Mutations in an antibody Fv designed against ribosomal protein bL21

The target is large ribosomal subunit protein bL21 from Chloroflexota, possibly a single domain of it.

Target sequence: MKKDLYAIIETGGKQYKVSPGDKVEVDFLNVGNGKDVELEKVLFIADSGDQIIGKPVVEKAKVTATCLEESKGEKVIVFKYKNKVRYRRKKGHRQLFSKLEIRDIIKPDGKAMSKPKKAKATAGGNS

Starting Fv, numbered sequentially along each chain: VH: EVQLVESGGGLVQPGGSLRLSCAASGFTFSDHGMSWVRQAPGKGLEWVANILYSGTTTYYLDSLKGRFTISRDNAKNSLYLQMNSLRAEDTAVYYCARKDSPGYGYLDPWGQGTLVTVSS VL: DIQMTQSPSSLSASVGDRVTITCRASQGDSKRLAWYQQKPGKAPKLLLYAASTLQSGVPSRFSGSGSGTDFTLTISSLQPEDFATYYCQQDYNFRYTFGQGTKVEIK

Predicted structure:
């Protein structure tokens, strides 16, 4: 049975379901590549059957991440007219994003949920 | 030139308290997480604590949690370690180190260290 | 918690020798494994990060390899200035672990 460990976070007006180890693209945070990120708007935490539900947020909870990269998403819309009409191009707008690696979910009691468990118990697997 | 300078080490009796400081210069301090690492005389390196750039998220070696508190003041470019209920086994050189910004989890640079001796 | 085991604990070698130090982690993350050199009375110095990426200013005789849980630091031709203690270190979600160290001594 897979251990259910995740949080629902909100950033940039959007919600994301995240677990430690996930790579998630969110709207641009402008923090810089490689920077540690603290996401404090946590709406919900699930931990192996236990649930912490925000009203609307889970107070004193946070999700930590490492920003892997930040870039502008490019969307280009090209209109081409056929049959002897002029060639025309329409540019789309750029979508800015931050790619995050989720590191840890911190519950209101300050306990981190991604703490390593045991050295020998991890031979070839996660616990 | 990036520099980290520790201070506040010294001789203290068991059960006592001590506050270490690390003054940072030559880089944007608030862009980096920071770490304390210690080394007992003749022994290897032991990680003590990490603090993320904002100062609100901290991690500790489990055996030290509750006795040691890492903190930072980004306006003063300073990192701190409050050590309470000190024991003989806490005797070590304490290093301040800067966490990398690319996210590879390494420490560069390190300070010169400050010696803490816990002895009656 | 993650455990890092280095081998050997110490070694003696001559100038010009190829030296190999191994590090085994209880969990592997090659992108967050680093190697340090420490000389007596000095702070550690970063040699490699991400298992194999050489830090700026570090001589090319140092190299690293490994994946999963097994990692190797190699000094291709030992120099007099390489006598030191070497440590591996891993970052597991902002909790750091150092290996116990490997002391390299001259014969």
């Amino acid at each position: 049975m897979k251990k259910d460990l995740y949080a629902i976070i909100e950033t940039g007006g959007k919600q994301y379901k995240v677990s430690p180890g996930d790579k998630v693209e969110v709207d641009f945070l402008n923090v810089g590549n490689g920077k540690d990120v603290e996401l404090e708007k946590v709406l919900f935490i699930a931990d192996s059957g236990d649930q912490i539900i925000g009203k609307p947020v889970v107070e004193k909870a946070k999700v930590t991440a490492t920003c892997l990269e930040e870039s502008k998403g490019e969307k280009v819309i090209v209109f081409k007219y056929k049959n002897k009409v002029r060639y025309r191009r329409k540019k789309g707008h750029r979508q800015l994003f931050s790619k995050l690696e989720i590191r840890d979910i911190i519950k209101p009691d300050g306990k981190a949920m991604s703490k390593p468990k045991k050295a020998k118990a991890t031979a070839g697997g996660n616990s | 030139e990036v520099q980290l300078v520790e201070s506040g080490g010294g001789l203290v009796q068991p059960g006592g308290s001590l506050r270490l400081s690390c003054a940072a210069s030559g880089f944007t301090f608030s862009d980096h997480g920071m770490s304390w690492v210690r080394q007992a005389p003749g022994k290897g390196l032991e990680w003590v604590a990490n603090i993320l750039y904002s100062g609100t998220t901290t991690y500790y070696l489990d055996s030290l949690k509750g006795r040691f508190t890492i903190s930072r003041d980004n306006a003063k470019n300073s990192l701190y370690l409050q050590m309470n209920s000190l024991r003989a086994e806490d005797t070590a050189v304490y290093y301040c180190a800067r966490k990398d910004s690319p996210g590879y989890g390494y420490l560069d640079p390190w300070g010169q260290g400050t010696l803490v001796t816990v002895s009656s | 918690d993650i455990q890092m085991t280095q081998s050997p604990s110490s070694l003696s070698a001559s100038v010009g020798d190829r030296v190999t130090i191994t590090c085994r982690a209880s969990q592997g993350d090659s992108k967050r494994l680093a190697w340090y050199q420490q000389k007596p009375g000095k702070a550690p110095k970063l040699l490699l990060y991400a298992a194999s990426t050489l830090q700026s200013g570090v001589p090319s005789r140092f190299s690293g390899s490994g994946s999963g849980t097994d990692f190797t630091l190699t000094i291709s031709s030992l120099q007099p200035e390489d006598f030191a203690t070497y440590y591996c270190q891993q970052d597991y979600n902002f909790r750091y672990t150092f290996g116990q160290g490997t002391k390299v001594e001259i014969k």

All structures and outcomes described here are computational predictions for the binding interface, not measurements.

Engagement of the target by the VL D91N variant is predicted to fall sharply relative to the starting design. VL D91, in CDR-L3, forms a salt bridge with target R103. Asparagine has nearly the same shape but no charge, and the variant cannot be placed on the target with confidence, which suggests that the charge matters. The starting design remains the current lead.

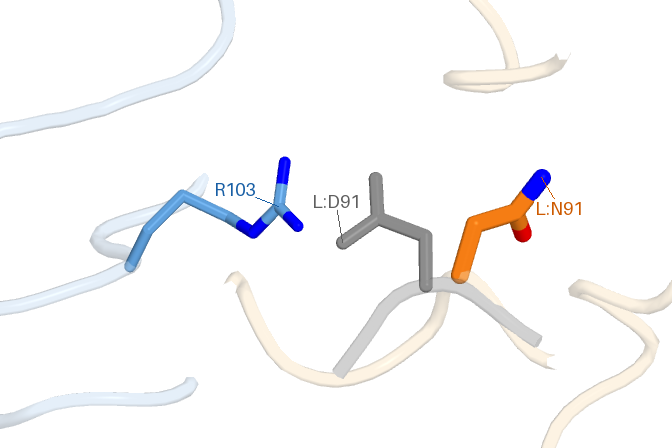
VL D91N overlaid on the earlier pose beside target R103, with the old side chain gray, the new one orange and target residues blue. The close-ups each come from a single predicted structure, whose polar contacts are dashed; the description keeps to bonds found in a majority of the models.

Predicted affinity for the VL Q27G+F94K variant drops steeply. VL Q27, in CDR-L1, has no consistent target contact, whereas VL F94, in CDR-L3, packs against target D36, T64 and R103. No reliable binding mode emerges for the variant. Lysine would remove an aromatic surface and bring positive charge near target R103, but the glycine could also alter its loop, and the effects cannot be separated. Neither mutation is kept.

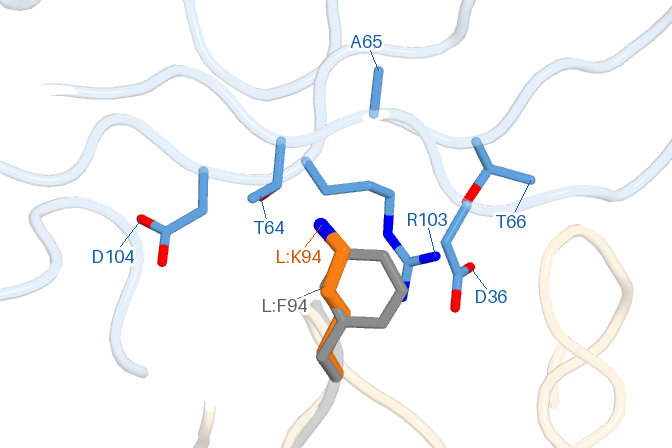
VL F94K overlaid on the earlier pose, with target D36, T64, A65, T66, R103 and D104.

With VL R95L, the Fv is predicted to bind more loosely than the current lead. VL R95, in CDR-L3, only grazes target A112, yet the leucine variant has no well-defined pose. So light a contact does not explain the loss; the arginine may contribute through its charge or by supporting the loop, and it stays.

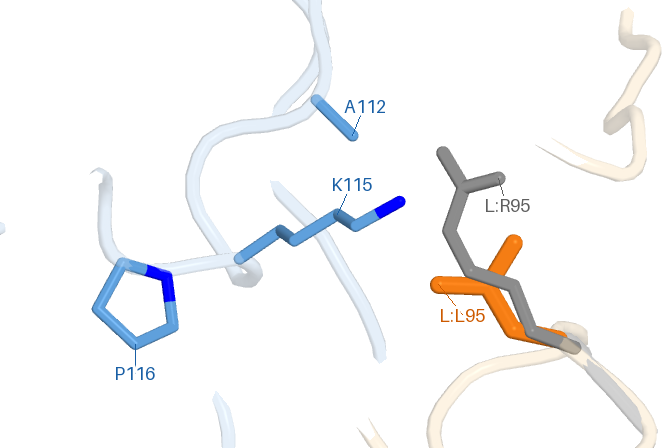
VL R95L with target A112, K115 and P116.

The VH L52I mutation is modelled as strongly destabilizing for binding. VH L52, in CDR-H2, rests against target D36, E38 and T64, and with isoleucine the placement of the Fv becomes uncertain. The two residues are equal in size and similarly hydrophobic, so shape is the likely cause: isoleucine branches next to the backbone and may fit poorly against these strand residues. The current lead is unchanged.

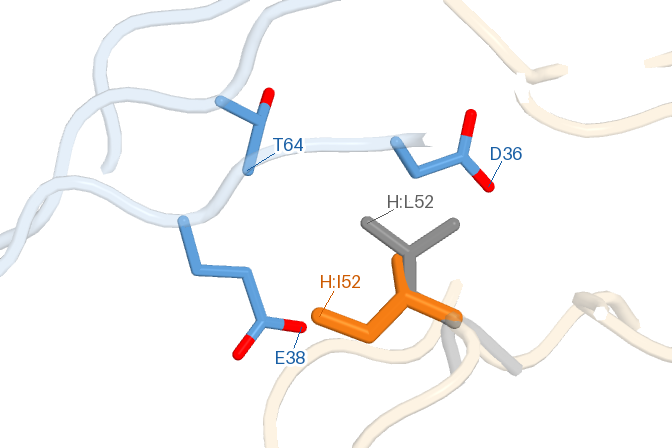
VH L52I overlaid on the earlier pose, with target D36, E38 and T64.

The expected effect of VL R95Y on affinity is highly detrimental. Tyrosine replaces the arginine that brushes target A112, and no dependable complex is obtained. Both an aliphatic and an aromatic replacement thus fare worse, consistent with a need for positive charge or a long, flexible side chain. The mutation is discarded.

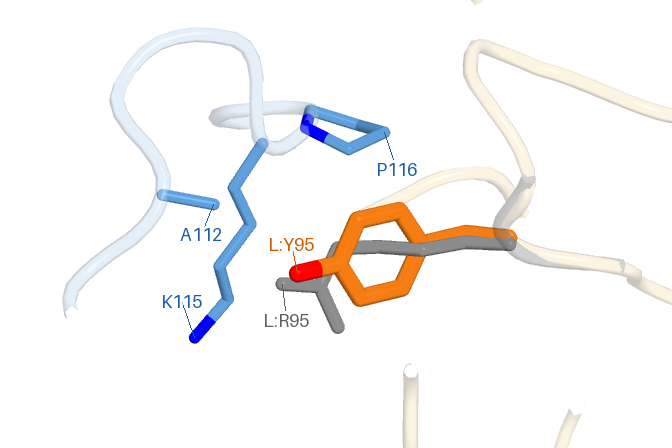
VL R95Y overlaid on the earlier pose, with target A112, K115 and P116.

VH L52F is likely an improvement. Phenylalanine packs against the same target residues as leucine: D36, E38 and T64. Nearby, VH T57 gains a backbone hydrogen bond to target E38 and VH Y59 now packs against target D104, while VH T56 loses a hydrogen bond to target K62. A flat ring may cover the strand surface more fully while avoiding isoleucine's early branch. This variant becomes the current lead.

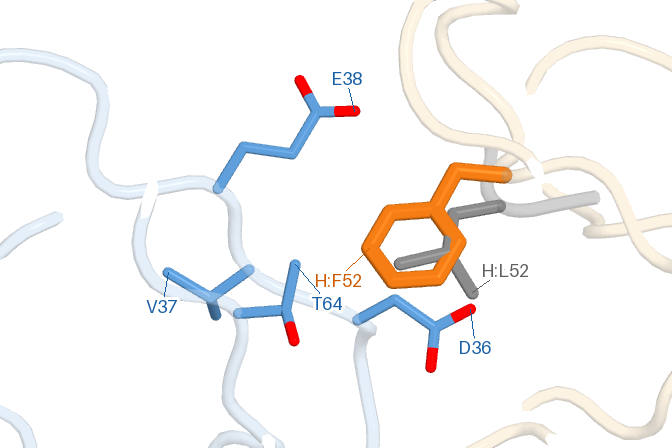
VH L52F with target D36, V37, E38 and T64.

Engagement of the target by the VL D91E variant is computed to strengthen. Glutamate retains the salt bridge that aspartate makes with target R103, so the contacts alone do not account for the gain. Its extra methylene may let the carboxylate meet the arginine at a better distance or angle. The mutation joins VH L52F in the current lead.

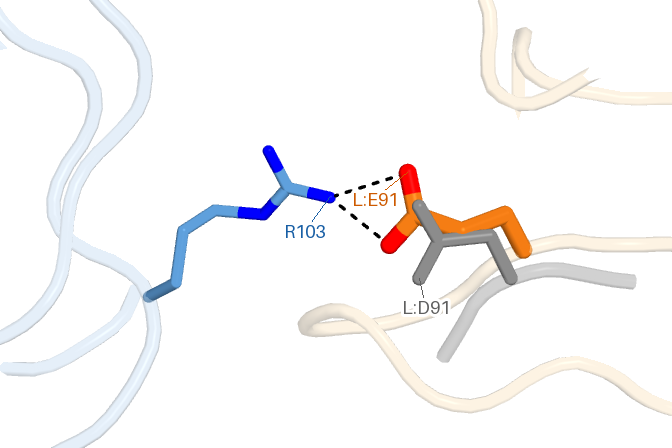
VL D91E with target R103.

Predicted affinity for the VH Y59S variant goes down substantially. VH Y59, in CDR-H2, hydrogen bonds to target T64 and D104 and also packs against the latter. The serine variant yields no trustworthy pose. Serine keeps a hydroxyl, but it probably cannot reach those partners and has no ring to pack. Tyrosine is retained.

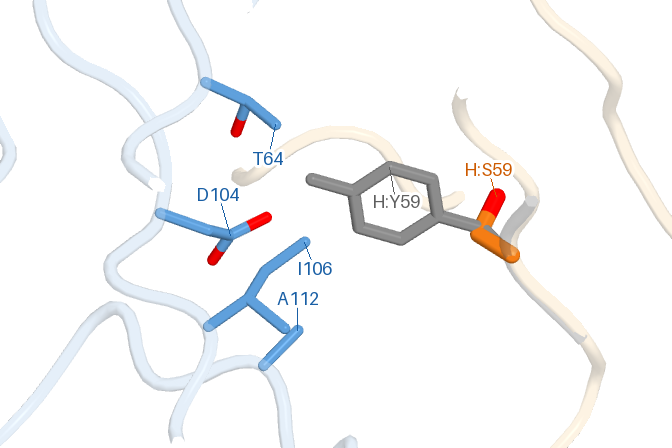
VH Y59S overlaid on the earlier pose, with target T64, D104, I106 and A112.

An Fv carrying VH S101R is expected to bind less tightly than the current lead. At this CDR-H3 position, serine and arginine alike only skim target N33, G34 and K35. Elsewhere, VH D31 trades its backbone hydrogen bond to target K35 for a packing contact. The larger side chain gains no partner and may disturb its surroundings, so serine stays.

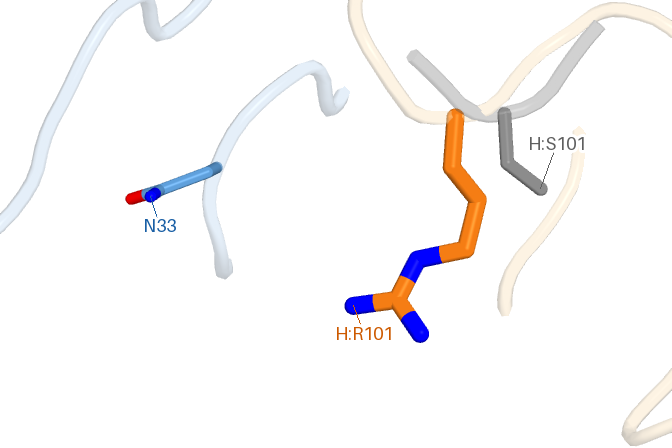
VH S101R with target N33.

The VL E91Y mutation is predicted to destabilize binding severely. It removes the carboxylate that pairs with target R103, and the variant settles into no clear binding mode. Tyrosine can in principle stack against arginine, but that appears to be no substitute here. Aspartate and glutamate both outperform asparagine and tyrosine, pointing to a need for negative charge. VL E91 is retained.

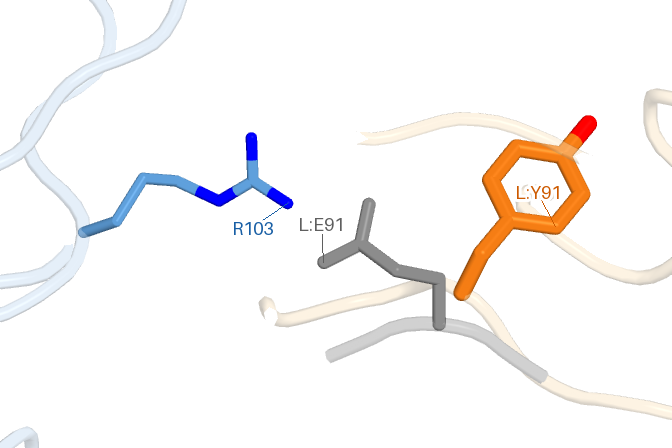
VL E91Y overlaid on the earlier pose, with target R103.

For VH T56S, no appreciable effect on affinity is expected. VH T56, in CDR-H2, hydrogen bonds to target E38 and, through its backbone, to target K62. Serine keeps only the backbone bond. The bond to target E38 seems dispensable, perhaps because VH S54 and T57 also engage that carboxylate. The current lead keeps threonine.

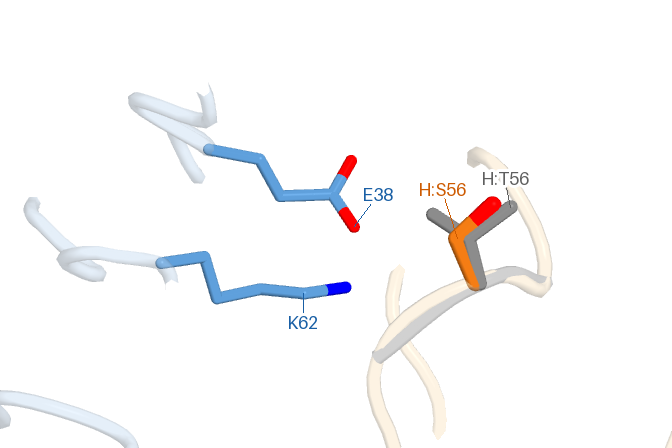
VH T56S with target E38 and K62.

VH T57V+Y59F is likely a major setback. In CDR-H2, VH T57 hydrogen bonds to target E38 and K62 and packs against the former, while VH Y59 hydrogen bonds to target T64 and D104. Both mutations roughly preserve shape while removing a hydroxyl, and the resulting pose is unreliable. At least one hydroxyl therefore appears important, although this variant cannot show which. Neither mutation is carried forward.

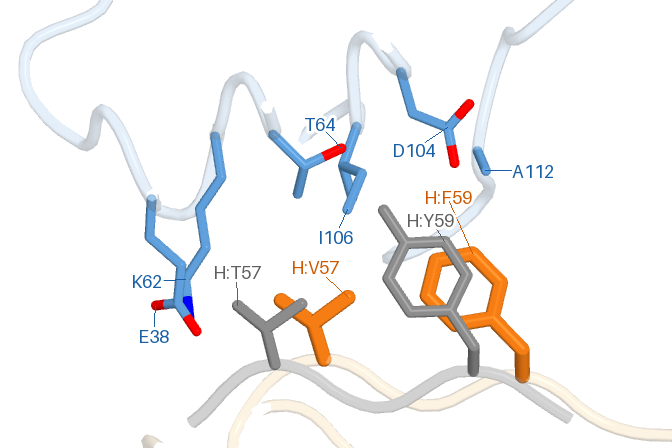
VH T57V+Y59F with target E38, K62, T64, D104, I106 and A112.

Modelled engagement of the target by the VL R32H variant weakens. VL R32, in CDR-L1, forms a salt bridge with target E101 while lying close to the like-charged target R103. Histidine, shorter and mostly neutral, loses the bridge and makes only marginal contact with target R103. The attraction seems to outweigh any repulsion, and arginine is kept.

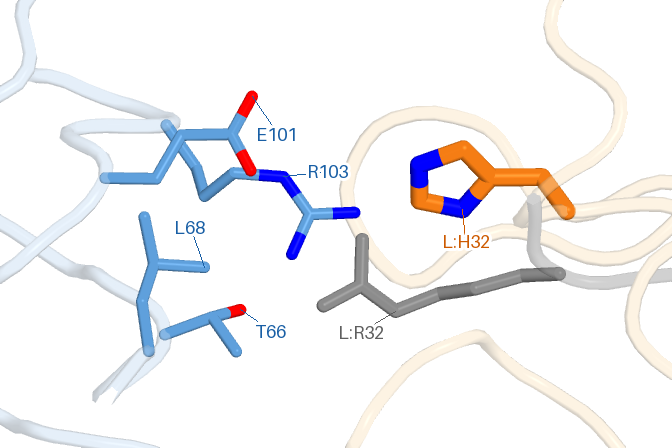
VL R32H with target T66, L68, E101 and R103.

Predicted affinity for the VH Y53R + VL D29N variant goes up. VH Y53, in CDR-H2, simply packs against target D36. Arginine packs against target K35 and D36 and forms both a salt bridge and backbone-mediated hydrogen bonds with the aspartate, while VH K99 loses its own bridge to that residue. VL position 29, in CDR-L1, has no persistent target contact before or after. The arginine is a plausible source of the gain, but neither mutation is tested alone. Both enter the current lead.

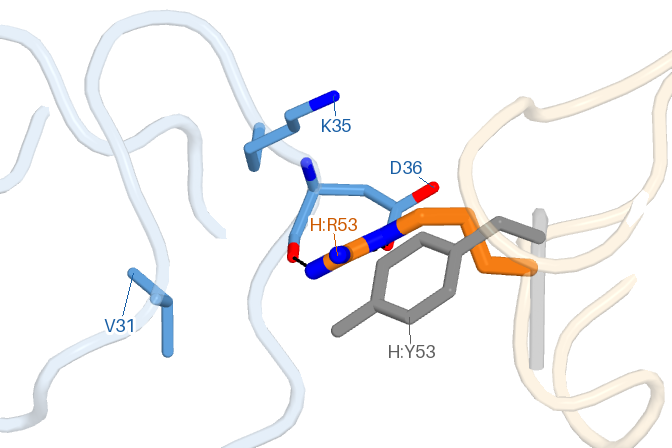
VH Y53R with target V31, K35 and D36.

With VH S101W + VL R95Y, the Fv is predicted to bind far more loosely. Tryptophan packs against target N33 and G34, which serine only skims. VL R95, which in the current lead forms a salt bridge with target D104 and a hydrogen bond to the backbone of target A112, gives way to a tyrosine lying against target K115 and P116. New salt bridges join VH D62 to target K115 and VH K99 to target D36, and VL N93 hydrogen bonds to the backbone of target S114. However, VH R53 loses its packing against target K35 and D36 and its hydrogen bond to the backbone of the latter. The added contacts apparently fail to compensate. VL R95Y is also harmful alone in the starting design, so the share due to tryptophan is unknown. Neither mutation is kept.

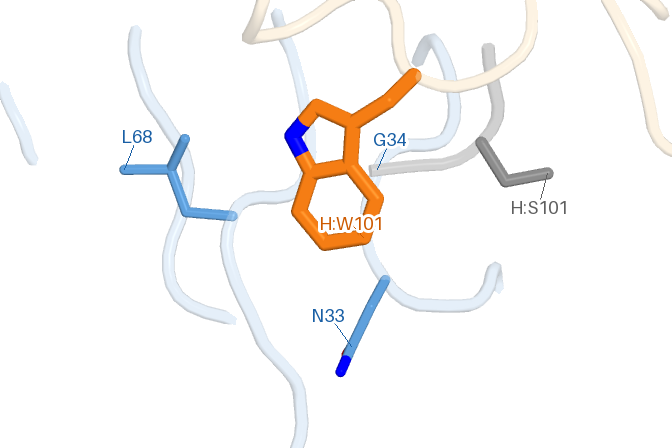
VH S101W with the previous binder overlaid on the new pose, showing target N33, G34 and L68.

The best design overall carries VH L52F+Y53R and VL D29N+D91E. It has a confidently modelled interface and is predicted to bind far better than the starting design.

Final Fv: VH: EVQLVESGGGLVQPGGSLRLSCAASGFTFSDHGMSWVRQAPGKGLEWVANIFRSGTTTYYLDSLKGRFTISRDNAKNSLYLQMNSLRAEDTAVYYCARKDSPGYGYLDPWGQGTLVTVSS VL: DIQMTQSPSSLSASVGDRVTITCRASQGNSKRLAWYQQKPGKAPKLLLYAASTLQSGVPSRFSGSGSGTDFTLTISSLQPEDFATYYCQQEYNFRYTFGQGTKVEIK

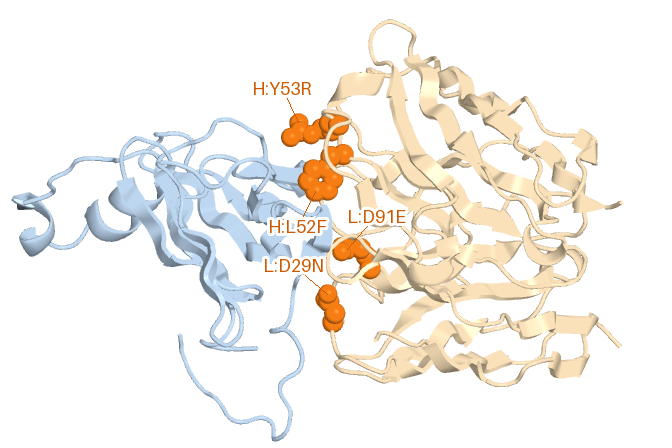
The final complex, with the target pale blue, the binder pale orange and side chains that differ from the start shown as orange spheres.

The predictions favor a binder that matches the charges on the target's strands, mainly through CDR-H2 and CDR-L3. Target R103 calls for an acid at VL 91, preferably glutamate, while target E101 and D104 are served by arginines at VL 32 and VL 95. Arginine at VH 53 suits target D36, although its benefit is seen only alongside VL D29N. The surface around target D36, E38 and T64 favors phenylalanine at VH 52, with VL F94 packing alongside. Threonine at VH 57 and tyrosine at VH 59 supply hydroxyls for target E38, K62, T64 and D104, whereas VH 56 tolerates serine. The predictions disfavor neutralizing VL 32, 91 or 95, placing isoleucine at VH 52, shortening VH Y59, removing the VH 57 and 59 hydroxyls together, and introducing arginine at VH 101. Tryptophan at VH 101 and lysine at VL 94, each tested only in combination, also find no support.